How can a small helical protein grip a surface where greasy side chains sit close to positive charges? That is the problem at this site on a bacterial DUF1990 domain-containing protein, where helices and loops display aromatic rings, methionine and leucine alongside arginines. The binder is a 70-residue minibinder with three helices. All structures and binding effects here are computed, not measured.

The target sequence: MTQRVKGGTVLLDEFLPSYHFSERHGLEIDAPPDKVFETVMRCDLSESHLVRWLFRLRNLPRGAIKLEGLERIGFRILKVWQDREVVIGLVGRFWTLSGGIVPIRADEFERFDAAGYAKAAFNFLLEPLDLERTALTTETRIWCTCPWSKRSFGFYWAMIRPWSGLIRREWLRLVRRNAER

The starting binder: DEEARFRRFFLAALEIFRRNGLSGRELAAAREASGELYGKFSDSENEEEALEEFKRRLDEFIRRYLRERQ

This is the structural model for those sequences.
């Protein structure tokens, strides 16, 4: 799968320019980019009844689910471009019961190449439509560090992709709701 | 060919999940196990033997998982 560029170079390209799997979602928000970005950084995904229900089904932790809070489970904010883009990374064996999460520093993500893992990075990207409206997109990219992990992750990904899509779309809707208040 | 192999293993996994009536956390765990097993067996030279081993191990995992949850 070749990478896709929208409206020029994005920070996500810096961390995972090549990838084996991806998904992308977007919507338009009636709010200026600075308000939308603030909302992305502060929005609590647990405000969504759907997300709470899905987390309960997976026996995942309750409580606030904010972008920075994800670092407790191994996600790392890799880079922030104020009012434009934030990139988050995660390394692990997501197709395993333990998850195989590698605690990675932001400056280690790009060079991580140990065999048998999946490197995931996702962003929130803001494009001003005008002074009062913003297009918000989120793109997830996955690069697998060897043929074996690509086969395992790909099989797993095929099974969970609909749920991943639901969560991503709900995240965007929640940001929109909060930013338009 | 690679796509056909993927489809054979994928459908086999789905049938095993359906046959055992898995949902919720059970299904999530079984999906993860199937991904791990696919990576382990899918590049075997003997596809038929690998598929049978995949099915046996996945079925074994599910039986153990369900027993331990009771």
């Amino acid at each position: 799968m070749t990478q896709r560029v929208k409206g020029g170079t994005v920070l996500l390209d810096e961390f995972l320019p090549s990838y084996h799997f991806s998904e992308r979602h977007g919507l338009e928000i009636d709010a200026p980019p600075d308000k939308v970005f603030e909302t992305v950084m502060r929005c609590d995904l647990s405000e969504s009844h759907l997300v709470r229900w899905l987390f309960r089904l997976r026996n995942l932790p309750r409580g606030a689910i904010k972008l920075e809070g994800l670092e407790r489970i191994g996600f790392r904010i890799l880079k922030v471009w104020q009012d434009r883009e934030v990139v988050i990374g995660l390394v692990g064996r997501f197709w395993t019961l333990s998850g195989g999460i590698v605690p990675i520093r932001a400056d280690e993500f790009e060079r991580f190449d140990a065999a048998g893992y999946a490197k995931a990075a996702f962003n929130f990207l803001l494009e001003p439509l005008d002074l009062e409206r913003t297009a918000l997109t989120t793109e997830t990219r996955i690069w697998c560090t060897c043929p074996w992990s690509k086969r395992s992750f790909g099989f797993y990904w095929a099974m969970i992709r609909p749920w991943s899509g639901l969560i991503r779309r709900e995240w965007l809707r929640l940001v929109r709701r909060n930013a338009e208040r | 060919d690679e796509e056909a192999r993927f489809r054979r293993f994928f459908l086999a996994a789905l049938e095993i999940f359906r046959r055992n009536g898995l949902s919720g956390r059970e299904l999530a765990a079984a999906r993860e196990a199937s991904g791990e097993l696919y990576g382990k067996f899918s590049d075997s030279e003997n596809e038929e033997e690998a598929l049978e081993e995949f099915k046996r191990r996945l079925d074994e995992f599910i039986r153990r998982y369900l027993r331990e949850r009771q």

Edits name binder positions, and each mutant is compared with the working design, the best so far.

Does F6M+R31M strengthen or weaken the complex? The binder's Phe6 rests on the target's Phe155 and Ala158, and its Arg31 lies against the target's Met159. The mutant is predicted to weaken it greatly, and no reliable binding pose emerges. Losing a flat ring beside Phe155 may be costly, but either edit could be responsible.

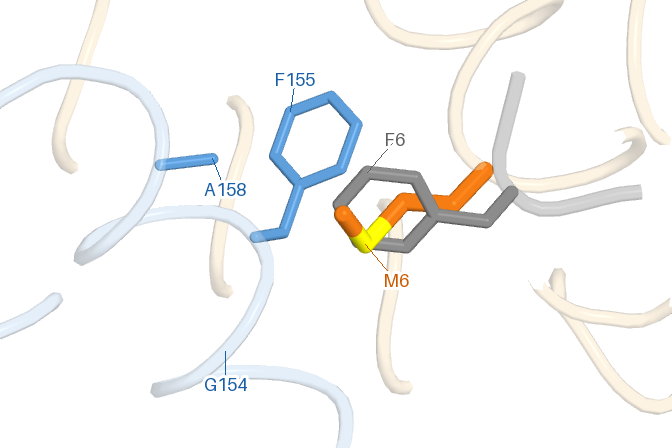
F6M beside target Gly154, Phe155 and Ala158, with the old side chain gray, the new one orange and target residues blue. These views use one predicted model apiece and draw its polar contacts as dashes; some don't hold up in repeat predictions, and the text doesn't count them.

Does S42A+F61Y show enhanced affinity over the working design? Binder Ser42 hydrogen-bonds to target Arg151, and Phe61, on the third helix, touches target Leu97. No, predicted affinity is sharply diminished, and the binder cannot be placed with confidence. Alanine lacks the bonding hydroxyl, while tyrosine brings one to a nonpolar contact; either could hurt.

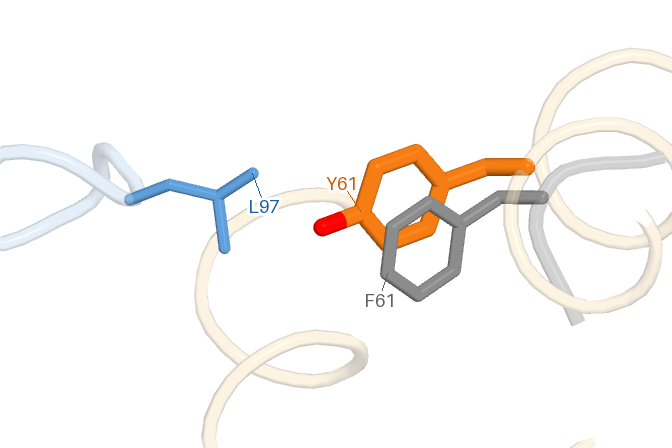
F61Y near target Leu97.

Could S34D+E36F improve affinity? On the binder's second helix, Ser34 touches target Phe155 and Glu36 touches target Trp95. No, modelled affinity drops steeply, leaving no trustworthy pose. A carboxylate may be poorly solvated beside Phe155, or the new ring may crowd the Trp95 loop.

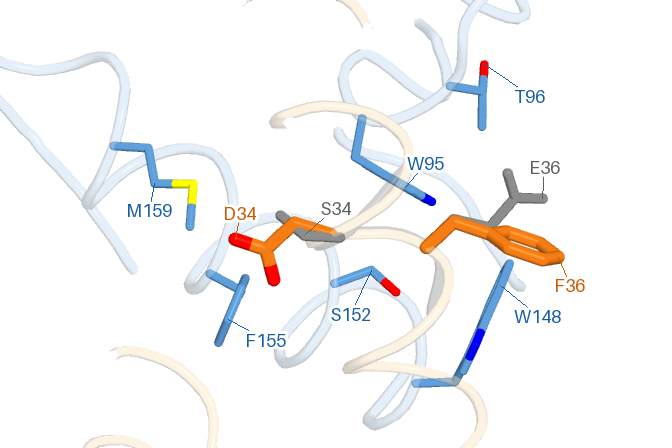
S34D+E36F laid onto the earlier design's pose, near target Trp95, Thr96, Ser152 and Phe155.

In the model, does F10I+G39Y tighten or loosen the complex? Binder Phe10 covers target Phe155, Ala158 and Met159, while the backbone of Gly39 hydrogen-bonds to target Arg151 and Ser152. It loosens the modelled complex severely, and the pose becomes uncertain. Such a close backbone approach probably leaves little room for tyrosine, though branched isoleucine may also fit badly.

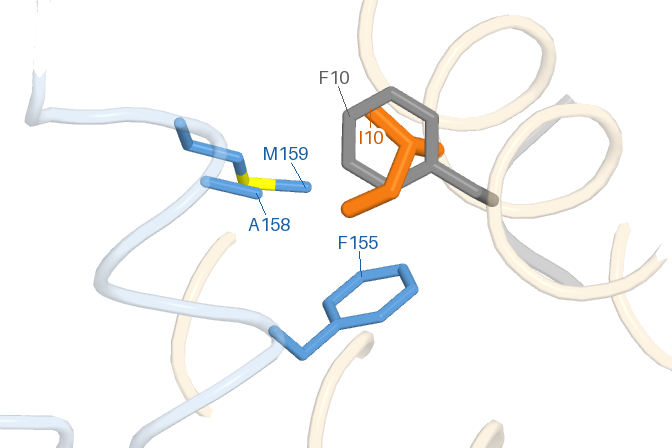
F10I beside target Phe155, Ala158 and Met159.

Is A29M+Y38E cause for worry? Binder Ala29 only grazes target Leu97, whereas Tyr38 lies against target Arg151 and Phe155. Yes, binding is predicted to worsen greatly, with no convincing pose. Glutamate might pair with arginine, but it cannot replace a ring's broad packing surface. That is a plausible cause, although the methionine is not cleared.

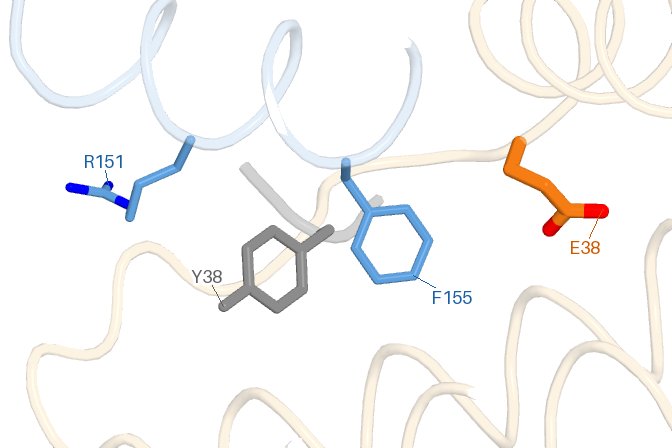
Y38E laid onto the earlier design's pose, near target Arg151 and Phe155.

Is F6Y+E32D worth making? Binder Phe6 meets target Phe155 and Ala158. Glu32 forms a salt bridge with target Arg58 and lies along Trp95, Thr96, Leu97 and Tyr156. Probably not; binding is predicted to fall a long way, and no dependable pose is found. Aspartate keeps the charge but shortens the reach, and tyrosine adds a polar group to a greasy contact. Their effects cannot be separated.

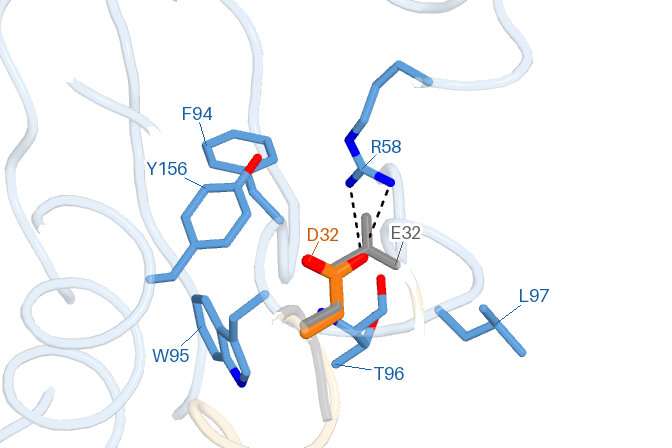
E32D near target Arg58, Trp95, Thr96, Leu97 and Tyr156.

Does F10W alone strengthen or weaken the complex? The ring being replaced sits on target Phe155, Ala158 and Met159. The prediction is a much weaker complex, without a credible pose. Here a single edit is responsible, and the likely explanation is that tryptophan's larger double ring does not fit the space.

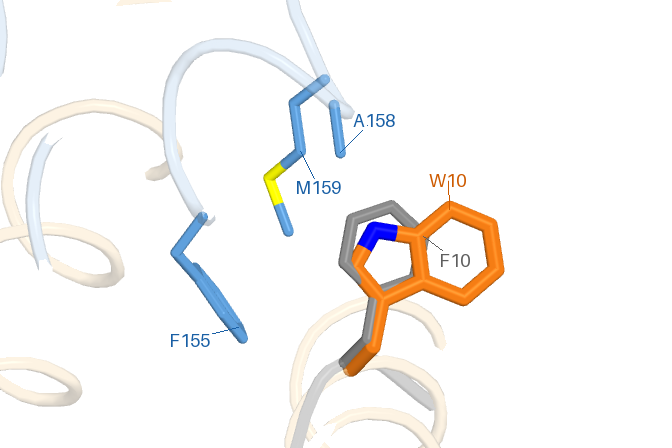
F10W beside target Phe155, Ala158 and Met159.

Does G35S show enhanced affinity over the working design? Binder Gly35, in the second helix, makes a backbone hydrogen bond to target Ser152. Yes, predicted affinity is enhanced, and this mutant becomes the working design. Ser35 keeps that bond, nestles against target Phe155 and Tyr156, and hydrogen-bonds to the Tyr156 backbone. A small polar side chain seems to fill a gap and find a partner there. The gain comes even though binder Phe9 and Ser34 lose touch with Phe155 and Glu32 loses its salt bridge to Arg58.

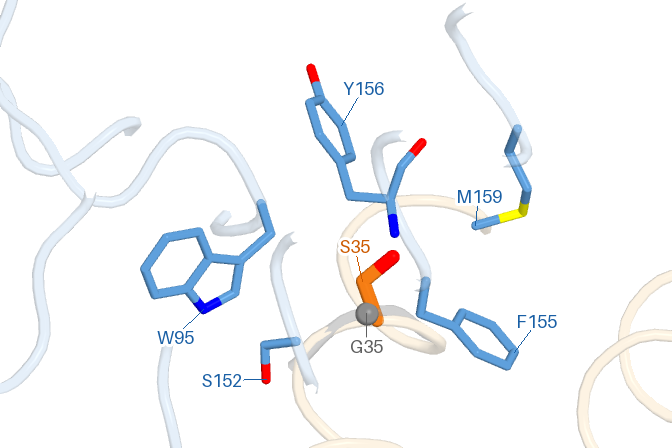
G35S among target Trp95, Ser152, Phe155, Tyr156 and Met159.

Could F10M+E32M improve affinity? Binder Phe10 still covers target Phe155, Ala158 and Met159, and Glu32 now simply rests on target Trp95, Thr96, Leu97 and Tyr156. Yes, computed affinity improves, and both edits join Ser35 in the working design. Met32 keeps the same neighbors, while Met10 touches Phe155 and Met159. Binder Phe6 also reaches target Gly154, and Phe9 regains Phe155. Methionine may suit the largely nonpolar patch better than an unpaired charge at 32, and may flex to fit at 10 where tryptophan could not. Neither edit can claim the gain alone.

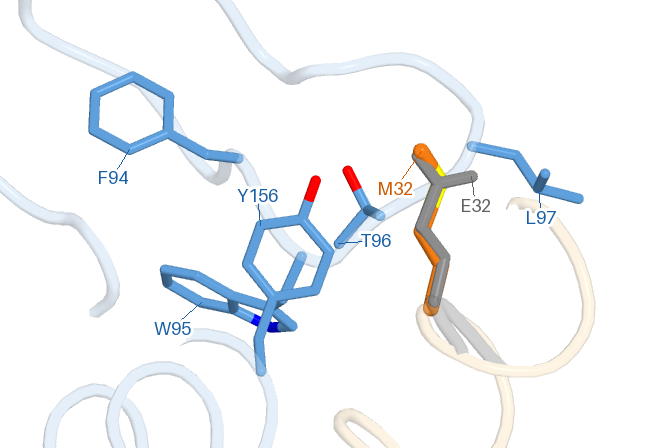
E32M near target Phe94, Trp95, Thr96, Leu97 and Tyr156.

In the model, does A4E+D43A tighten or loosen the complex? Binder Ala4 has no lasting target contact, while Asp43, in a loop, touches target Arg151 and forms a salt bridge with it. Neither; the modelled complex is about as strong, and the working design stays. Glu4 finds no steady partner, and Ala43 merely brushes Arg151. The salt bridge appears to add little, perhaps because water competes for both charges.

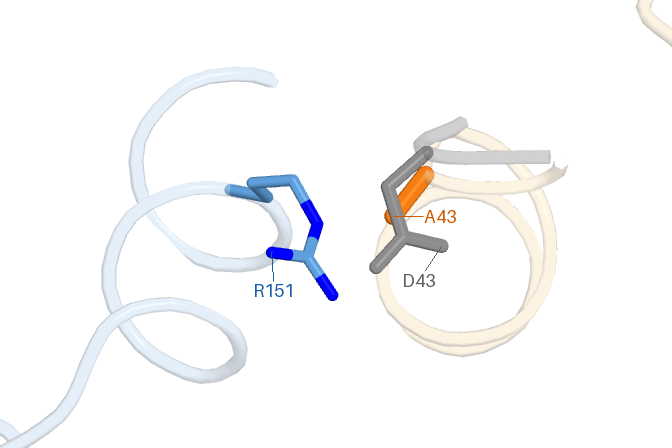
D43A beside target Arg151.

Is F6V+M32E cause for worry? Binder Phe6 spans target Gly154, Phe155 and Ala158, and Met32 lies on target Trp95, Thr96, Leu97 and Tyr156. Yes, predicted binding is far worse. Val6 reaches only Phe155, and Glu32 loses Tyr156. Binder Ala13 and Ser35 slip off Phe155, although Met10 gains target Ala158 and Ser35 gains Trp95. Thinner coverage of the target's aromatic rings probably matters. Since an earlier working design tolerated Glu32, valine is a natural suspect, but it is not tested alone.

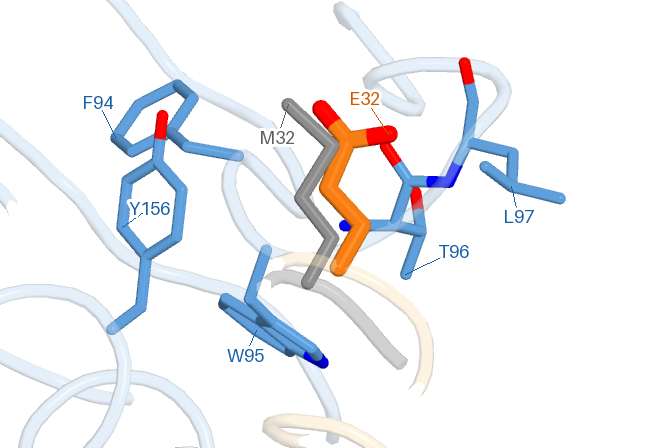
M32E near target Phe94, Trp95, Thr96, Leu97 and Tyr156.

Is F17L+E36A worth making? Binder Phe17 contacts target Met159, and Glu36 now only skims target Trp95, Thr96 and Ser152. Probably not; a large loss of binding is predicted, with no settled pose. These modest contacts do not readily explain so large an effect.

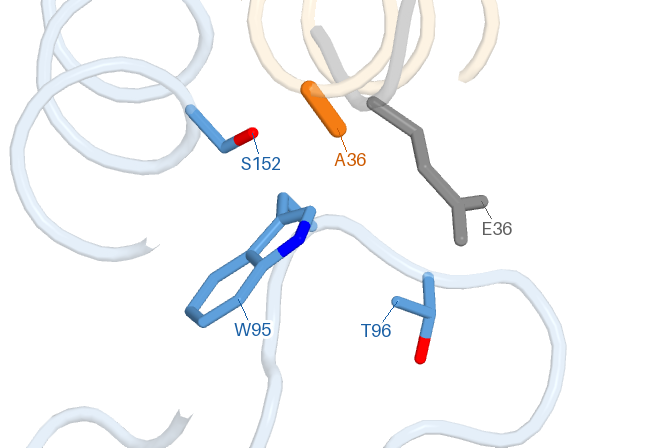
E36A laid onto the earlier design's pose, near target Trp95, Thr96 and Ser152.

Does S35V+S42A strengthen or weaken the complex? Binder Ser35 fits against target Phe155 and Tyr156, with hydrogen bonds to Ser152 and the Tyr156 backbone, while Ser42 bonds to target Arg151. It is predicted to weaken the complex greatly, and the binder's placement becomes unreliable. Both hydroxyls are gone, and branched valine may crowd a spot that accepts glycine or serine. Both mutants carrying S42A fare badly, but each has a second edit.

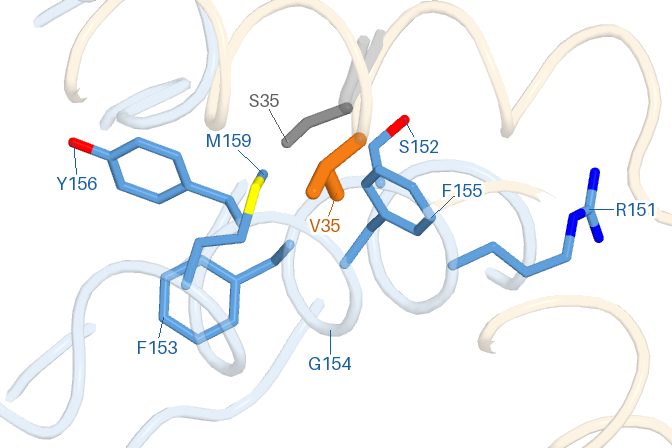
S35V laid onto the earlier design's pose, near target Ser152, Phe155 and Tyr156.

Does A28L+R31I show enhanced affinity over the working design? Binder Ala28 by now has no steady target contact, and Arg31 lies against target Met159. Yes, modelled affinity is enhanced, and both edits are carried forward. Leu28 reaches target Arg58, and Ile31 touches Tyr156 as well as Met159. Binder Arg25 now rests on target Leu57 and hydrogen-bonds to the Arg56 backbone, while Glu36 settles against Thr96. Together the edits seem to extend the nonpolar face of the second helix, and they remove a positive charge near the target's arginines.

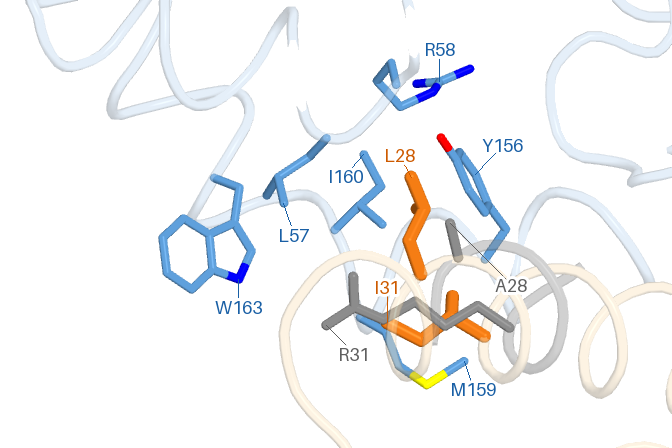
A28L+R31I near target Leu57, Arg58, Tyr156 and Met159.

Could R25K improve affinity? Binder Arg25 touches target Leu57 and bonds to the backbone of Arg56. No, predicted affinity is about steady, so arginine stays. Lys25 keeps the Leu57 contact and hydrogen-bonds to target Asn59 instead. Either long, basic side chain can apparently find a partner here.

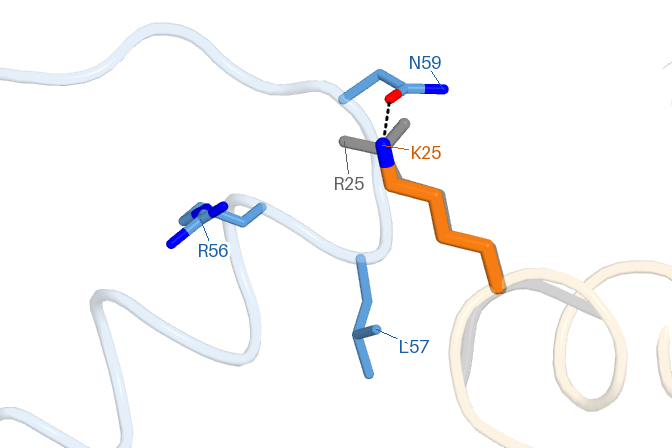
R25K near target Arg56, Leu57 and Asn59.

The best design overall carries F10M+A28L+R31I+E32M+G35S. It is predicted to bind far better than the starting binder, with a confidently modelled interface.

Its sequence: DEEARFRRFMLAALEIFRRNGLSGRELLAAIMASSELYGKFSDSENEEEALEEFKRRLDEFIRRYLRERQ

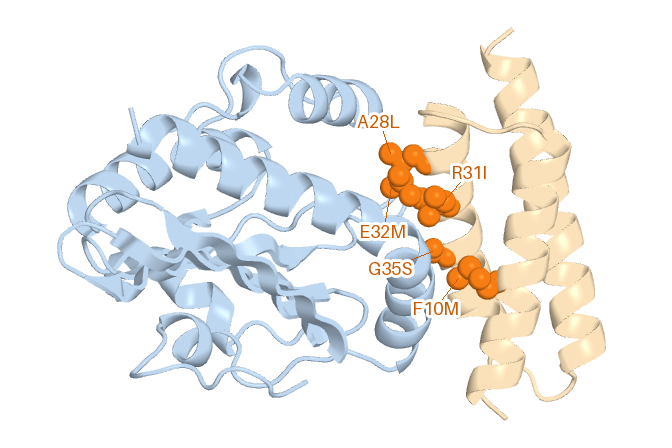
The final complex, with the target pale blue, the binder pale orange and the side chains that differ from the start as orange spheres.

What does this target want from a binder? The predictions favor close nonpolar packing around target Phe155, supplied by binder Phe6, Phe9, Met10, Ala13, Tyr38 and Phe54. They favor medium-sized hydrophobic side chains along the second helix: Leu28 against target Arg58, Ile31 against Tyr156 and Met159, and Met32 against Tyr156 and the Trp95 to Leu97 loop, which Phe61 also touches. Position 35 does best with a small hydrogen-bonding serine, the one gain traced to a single edit. Near target Arg151, the models support keeping binder Gly39 and Ser42. The Asp43 salt bridge seems dispensable, and position 25 accepts arginine or lysine.

The clearest thing to avoid is tryptophan at 10. Paired edits also argue, less firmly, against replacing Phe6, Phe17 or Glu36, adding bulk at 35 or 39, and placing acidic side chains at 34 or 38, beside the target's Phe155.